# Mutating a nanobody against a bacterial Rieske domain-containing protein

The target, a bacterial Rieske domain-containing protein: MTPPPRRWARITDSVADILRRGAWYPIVEDTSNGHIVVDVRTGERVRLSLSDVSVRQQPPDQWSVVTRTGVLRPTLGGKQGSTVVTTYGVCPHCHERQEFDGKPARLKCPCCGRESAVDWSQTC

The starting nanobody: QVQLVESGGGLVQPGGSLRLSCAASGRFFSYIDYNWVRQPPGKGLEWVSGIDKDGSSTTYADSVEGRFTIIRDNDKKMVYLQMTSLKTEDTAVYYCARTDKDTNLVDYEGQGTQVTVSS

The predicted pose of the binder on its target:
């Protein structure tokens, strides 16, 4: 059993299948030269620069709001060449992605069942 | 912060060939799906080709299939677009771009490289 984490990191860039934009990960090590190690899932750890993350000293308890702007790939029903803006939430507990209906102040996660406030004050 | 640098564009005659290069500076290159998108003069961006993180799946827009080949080198952190049988319709600025797995949007950051196909 590892010690409980004291700090949590949130990245603002998605890293393929490993790190989710808007998700908070527990920091398990501080290394020299301004780097940290986060626990992504059991047995998997990723080294990050402190300059690439937001850091929090309390357990995460709010949905992150993520806004993405990009070009839509040609997929079923998609429009090629269009710039699209998409806004979604990331659960503070299980990292489940969830589209919003309106702009709710609180949201129950359909995956883990926990209800948390939504942090509309800092989109990422 | 620009993490993708495109190069290799230029002026070429119809039927010619070019190889575009994309140098990535991010340390997570081998975990990311990459794409080429292009912007023809006076038009919006259009998706050209994509390659998954281990290179096992490549995809192409209908307009370039059979003529263009996307390639990646994970050791060198490079993505390439080998273009053959070029047409005037291929004239565009070409951008290298990452796939965002949460949205399937293609996210480009570089200045692009100009390809001009003209006789």

Residues are numbered sequentially along each chain, not by an antibody scheme. Every structure and outcome here comes from a computer prediction, and none is a laboratory measurement.

The site combines strands and loops of the target. The nanobody's third binding loop, CDR3, lies against target strand residues R68, V71, Y88 and R97. Its first loop, CDR1, meets target V15, I18, V46 and R47, while its framework residues L45 and W47 touch target V71 and P74. Each mutant is made from, and compared with, the best design so far, called the template.

## K101Y and D102Q

What happens when two charged CDR3 residues become tyrosine and glutamine?

The mutant ranks worse, and the starting design remains the template. Binder K101 only grazes target A16 and D17, but D102 forms a salt bridge with target R20 and a backbone hydrogen bond to R97. The mutant cannot be placed reliably, so its contacts are unknown and either mutation could be responsible.

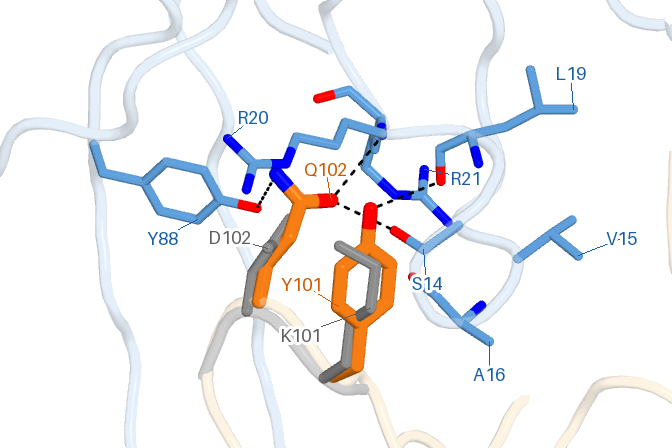
K101Y and D102Q near target A16, R20 and Y88, with old side chains in gray, new ones in orange and target residues in blue. Dashes in these pictures mark polar contacts in a single prediction; the discussion ignores those that don't recur across predictions.

## T103F and V106Y

How do aromatic rings fare in place of two small CDR3 side chains?

They are predicted to diminish binding and are not kept. In the template, T103 rests against target R68 and Y88, while V106 touches target R73 and pairs its backbone with that of V71. No dependable pose emerges for the mutant, though either ring might crowd this closely fitted stretch.

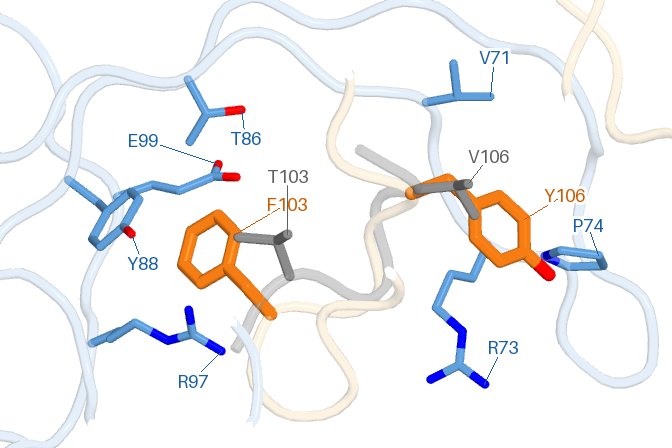
T103F and V106Y with target V71, R73, T86 and Y88.

## I32V and D100K

What comes of shortening a CDR1 side chain while reversing a charge in CDR3?

This mutant ranks far worse and is dropped. Binder I32 hardly reaches target A16, whereas D100 makes a salt bridge with target R68. Lysine would put a positive charge beside that arginine, a plausible cause, but the mutant's placement is uncertain and neither mutation is tested alone.

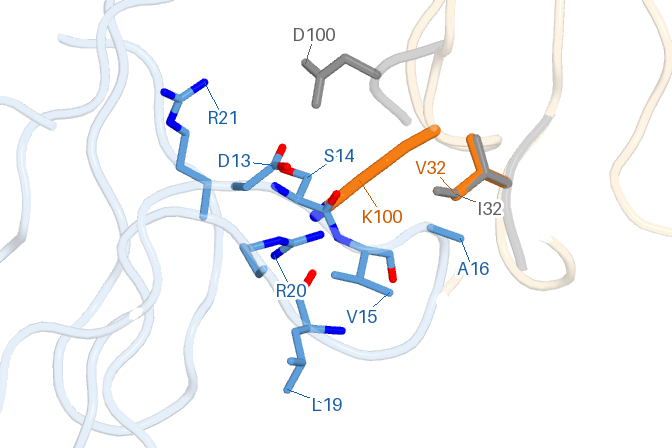
I32V and D100K laid onto the template's pose, with target D13, A16 and R20.

## Y31W and T103L

Does the site take a larger ring in CDR1 together with leucine in CDR3?

The pair ranks worse, so the template stays. Binder Y31 lies against target I18, and binder T103 against target R68 and Y88. Both replacements add bulk, which may spoil those fits, although there is no trustworthy pose to confirm it.

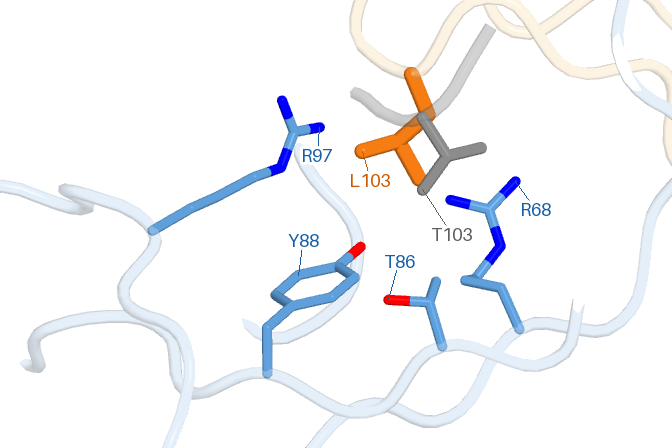
T103L among target R68, T86, Y88 and R97.

## D100W and K101W

What do adjacent tryptophans do in CDR3?

They are predicted to diminish binding sharply, and neither is retained. The mutations remove the acid that pairs with target R68 and a lysine that merely brushes target A16 and D17. Where the rings would sit is unresolved. Both mutants lacking binder D100 fall a long way, which suggests that its salt bridge matters.

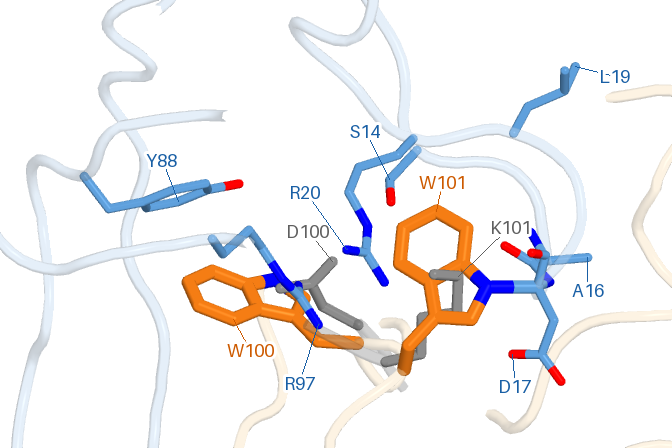
D100W and K101W with target A16, D17, R20 and Y88.

## N104I

How does a hydrophobic side chain compare with an amide at this CDR3 position?

Isoleucine ranks worse, and asparagine stays. Binder N104 has only glancing contact with target V71 and R73, and the mutant has no reliable pose, so the contacts do not explain the result. Asparagine can adopt backbone shapes that isoleucine resists and may help the loop turn.

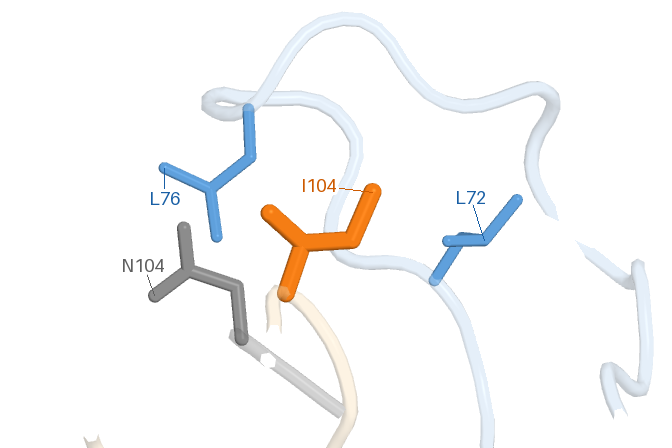
N104I beside target L72 and L76.

## D102Y

What if the aspartate at CDR3 position 102 becomes tyrosine?

The mutation is predicted to boost binding, and this mutant becomes the template. Binder D102 has a salt bridge with target R20 and a backbone hydrogen bond to R97. Y102 gives up both, stays against target R97 and adds contact with Y88. An aromatic ring can lie against another ring or arginine's flat end group, and here that packing appears to outweigh the lost polar bonds.

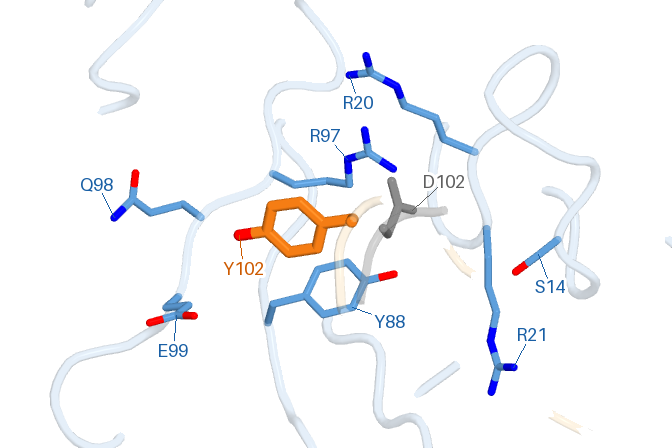
D102Y with target R20, Y88, R97 and E99.

## L105F

Can phenylalanine stand in for the leucine of CDR3?

The mutant ranks far worse, leaving the D102Y template in place. Binder L105 nestles among target R68, G70, L72 and V84. No convincing pose is found with phenylalanine, whose longer, rigid side chain probably does not fit the same hollow.

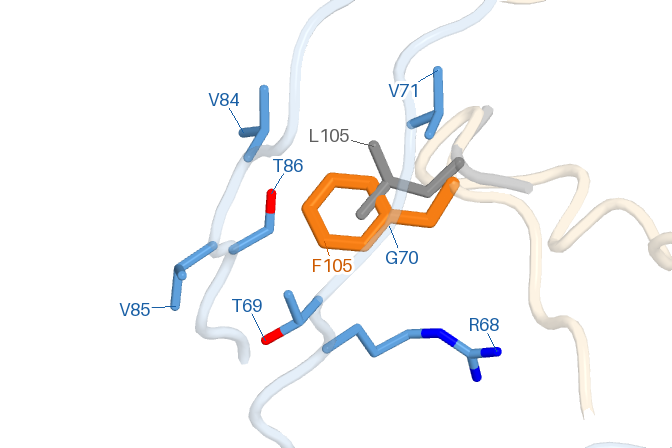
L105F laid onto the template's pose, with target R68, G70 and V84.

## N35F and R98N

What follows from a ring at the end of CDR1 and an amide at the base of CDR3?

Together they rank worse and are set aside. Binder N35 scarcely meets target R73, and F35 does pack against it. However, binder R98 has a salt bridge with target D13 and a hydrogen bond to the backbone of S14, while N98 holds no steady contact.

The pose also shifts. Binder F28 and W47 gain contact with target L19 and L76, respectively, while binder L45 and D100 lose their packing against target V71 and R68. The losses seem to dominate, though the two mutations cannot be judged separately.

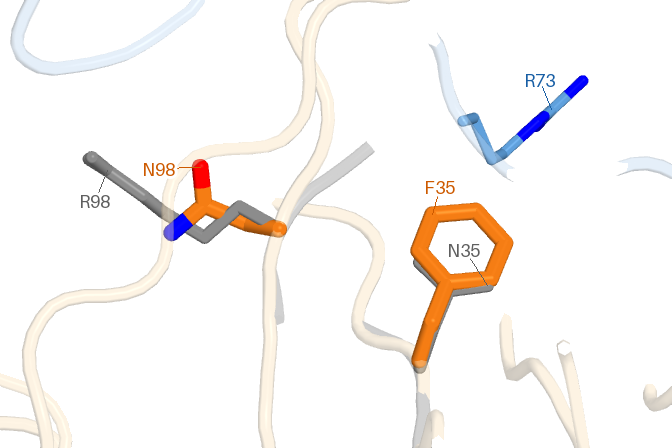
N35F and R98N with target R73, the old binder laid onto the new pose.

## Y102H

How does a smaller ring compare at CDR3 position 102?

Histidine ranks better and is carried forward. Like tyrosine, it lies against target Y88 and R97, so the local contacts do not explain the gain. Elsewhere, binder Q1 reaches target D52, binder N104 meets target L76, and binder L45 forms a backbone hydrogen bond with target G81. Binder F28 and V106 lose their packing against target V46 and R73. The smaller ring may let the whole interface settle differently.

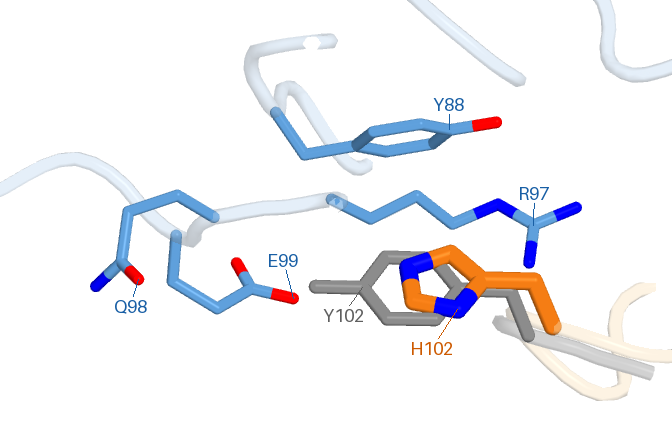
Y102H beside target Y88, R97, Q98 and E99.

## T103L

What does leucine do at CDR3 position 103 on its own?

It is predicted to diminish binding greatly, so threonine remains. Binder T103 now sits against target R68, T86 and Y88, and the mutant cannot be positioned with confidence. Leucine is larger and lacks the hydroxyl, and either difference could matter. It may also account for the earlier decline alongside Y31W.

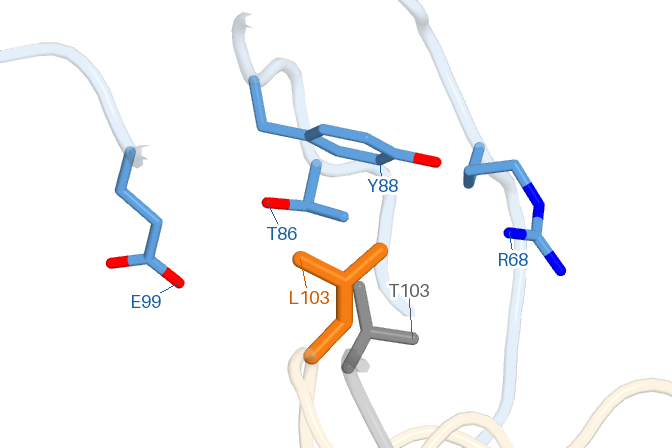
T103L with target R68, T86, Y88 and E99.

## H102G

What is the effect of removing the side chain at CDR3 position 102?

Glycine ranks far worse, and the template keeps histidine. Nothing is left to replace the ring against target Y88 and R97, and no dependable pose is obtained. Lost packing is a likely cause, perhaps compounded by a more flexible loop.

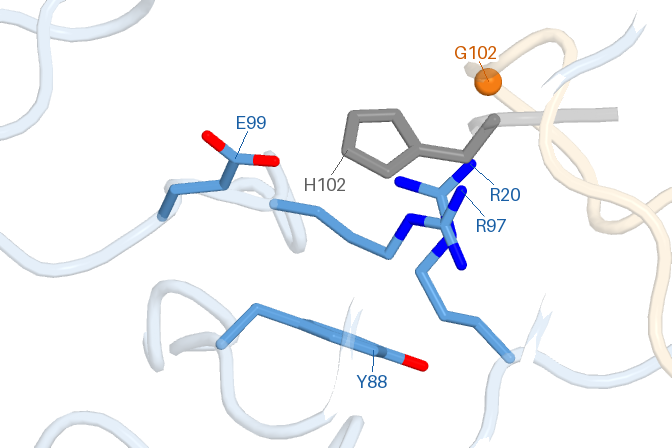
H102G near target R20, Y88, R97 and E99.

## L105F and D107M

How does phenylalanine at 105 fare with methionine further along CDR3?

The combination ranks far worse and is discarded. In this template, L105 is surrounded by target R68, T69, G70, L72 and V84. Binder D107, which pairs with target R68 in the starting design, now only skims T69 and G70. The mutant's contacts are uncertain, and since L105F alone causes a large drop, little can be inferred about methionine.

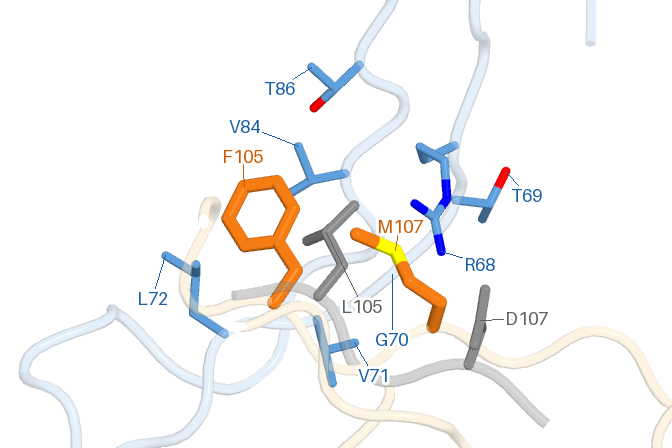
L105F and D107M with target R68, T69, G70, L72 and V84.

## H102F and D107E

What happens with a nonpolar ring at 102 and a longer acid at 107 in CDR3?

The pair is predicted to boost binding, and both mutations enter the template. Binder F102 keeps histidine's contacts with target Y88 and R97 and adds E99. Where D107 just brushes target T69 and G70, E107 forms a salt bridge with target R68, plausibly through its extra reach. Binder R27 also regains a hydrogen bond to the backbone of target R47, while binder Q1 stops packing against target D52. Either mutation, or both, could supply the gain.

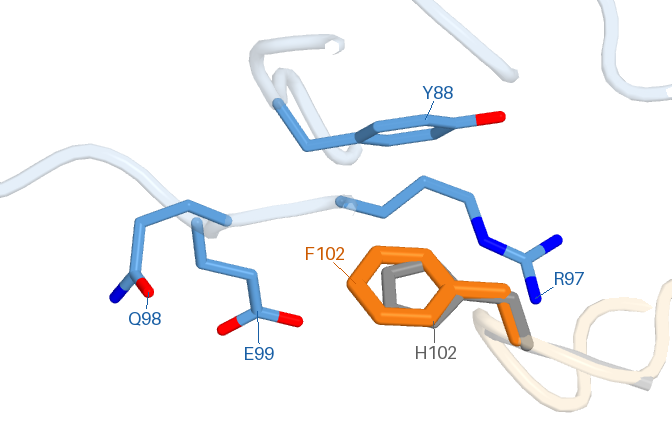
H102F beside target Y88, R97, Q98 and E99.

## T103Q

Does a longer polar side chain suit CDR3 position 103?

Glutamine ranks far worse and is not adopted. It preserves threonine's packing against target T86 and Y88 and adds hydrogen bonds to T86 and E99. Binder R27, F28 and N104 gain contacts too. However, binder L105 loses touch with target T69 and V84, and binder W47 loses its backbone hydrogen bond to target Q80. Making room for glutamine may unseat the nearby leucine, at a cost the new bonds do not repay.

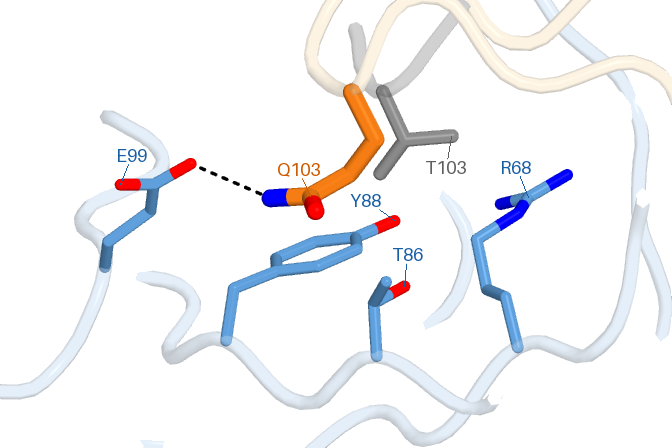
T103Q among target R68, T86, Y88 and E99.

## F102V and T103N

What do valine and asparagine do at these neighboring CDR3 positions?

They are predicted to diminish binding steeply, and the template is unchanged. Binder F102 and T103 together cover target T86, Y88, R97 and E99, whereas the mutant has no credible placement. Both losing the ring and replacing threonine are plausible causes, given the single mutants at these positions.

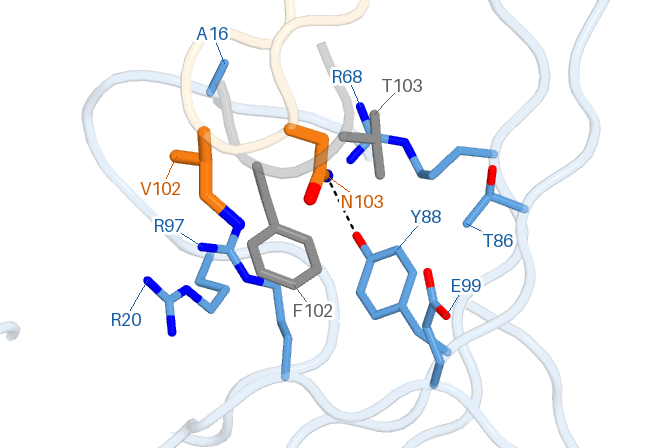
F102V and T103N with target T86, Y88, R97 and E99.

## R27L

What if the arginine of CDR1 becomes leucine?

The mutant ranks about the same, so the template keeps arginine. Binder R27 hydrogen-bonds to the backbone of target R47, a residue that L27 only grazes. Elsewhere, binder I32 gains contact with target A16, and binder R98 loses its salt bridge with target D13. These changes may offset one another, or each may count for little.

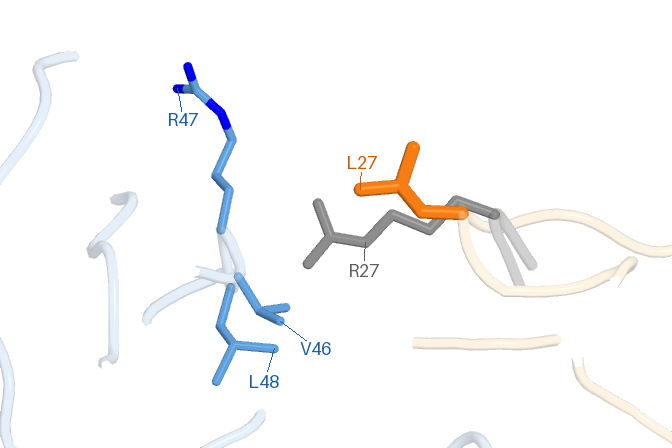
R27L beside target V46, R47 and L48.

## The design with D102F and D107E

The best design overall carries D102F and D107E. It ranks far better than the start, and its interface is predicted with confidence.

Its sequence is: QVQLVESGGGLVQPGGSLRLSCAASGRFFSYIDYNWVRQPPGKGLEWVSGIDKDGSSTTYADSVEGRFTIIRDNDKKMVYLQMTSLKTEDTAVYYCARTDKFTNLVEYEGQGTQVTVSS

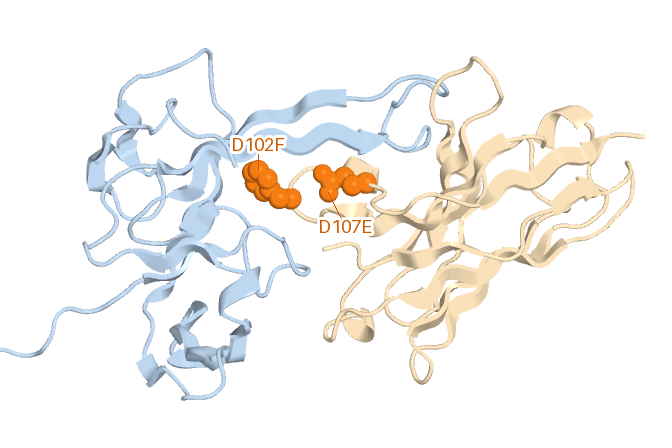
The whole final complex, with the target in pale blue, the binder in pale orange and the side chains from D102F and D107E as orange spheres.

## What does this target want from a binder?

The predictions favor a CDR3 that fits closely against the target's strands. Binder position 102 does best with a ring against target Y88 and R97: tyrosine outranks aspartate, histidine outranks tyrosine, and phenylalanine leads when paired with E107. Position 103 favors compact threonine against target T86 and Y88, and position 105 favors leucine in the hollow lined by target G70, L72 and V84. Acids at binder positions 100 and 107 pair with target R68 in the best design, though neither is tested alone. Asparagine is preferred to isoleucine at 104.

Around this core, the modelled interface uses hydrophobic binder residues: F28 and Y31 near target I18, L45 and V106 at target V71, and W47 at target P74. Binder R98 pairs with target D13, although one mutant loses that bridge with little change in rank, and binder position 27 tolerates leucine.

The predictions argue against enlarging binder residues 103 or 105, stripping the ring from 102, or replacing the acid at 100 with a positive or bulky side chain. They favor preserving the existing fit over adding hydrogen bonds that disturb it.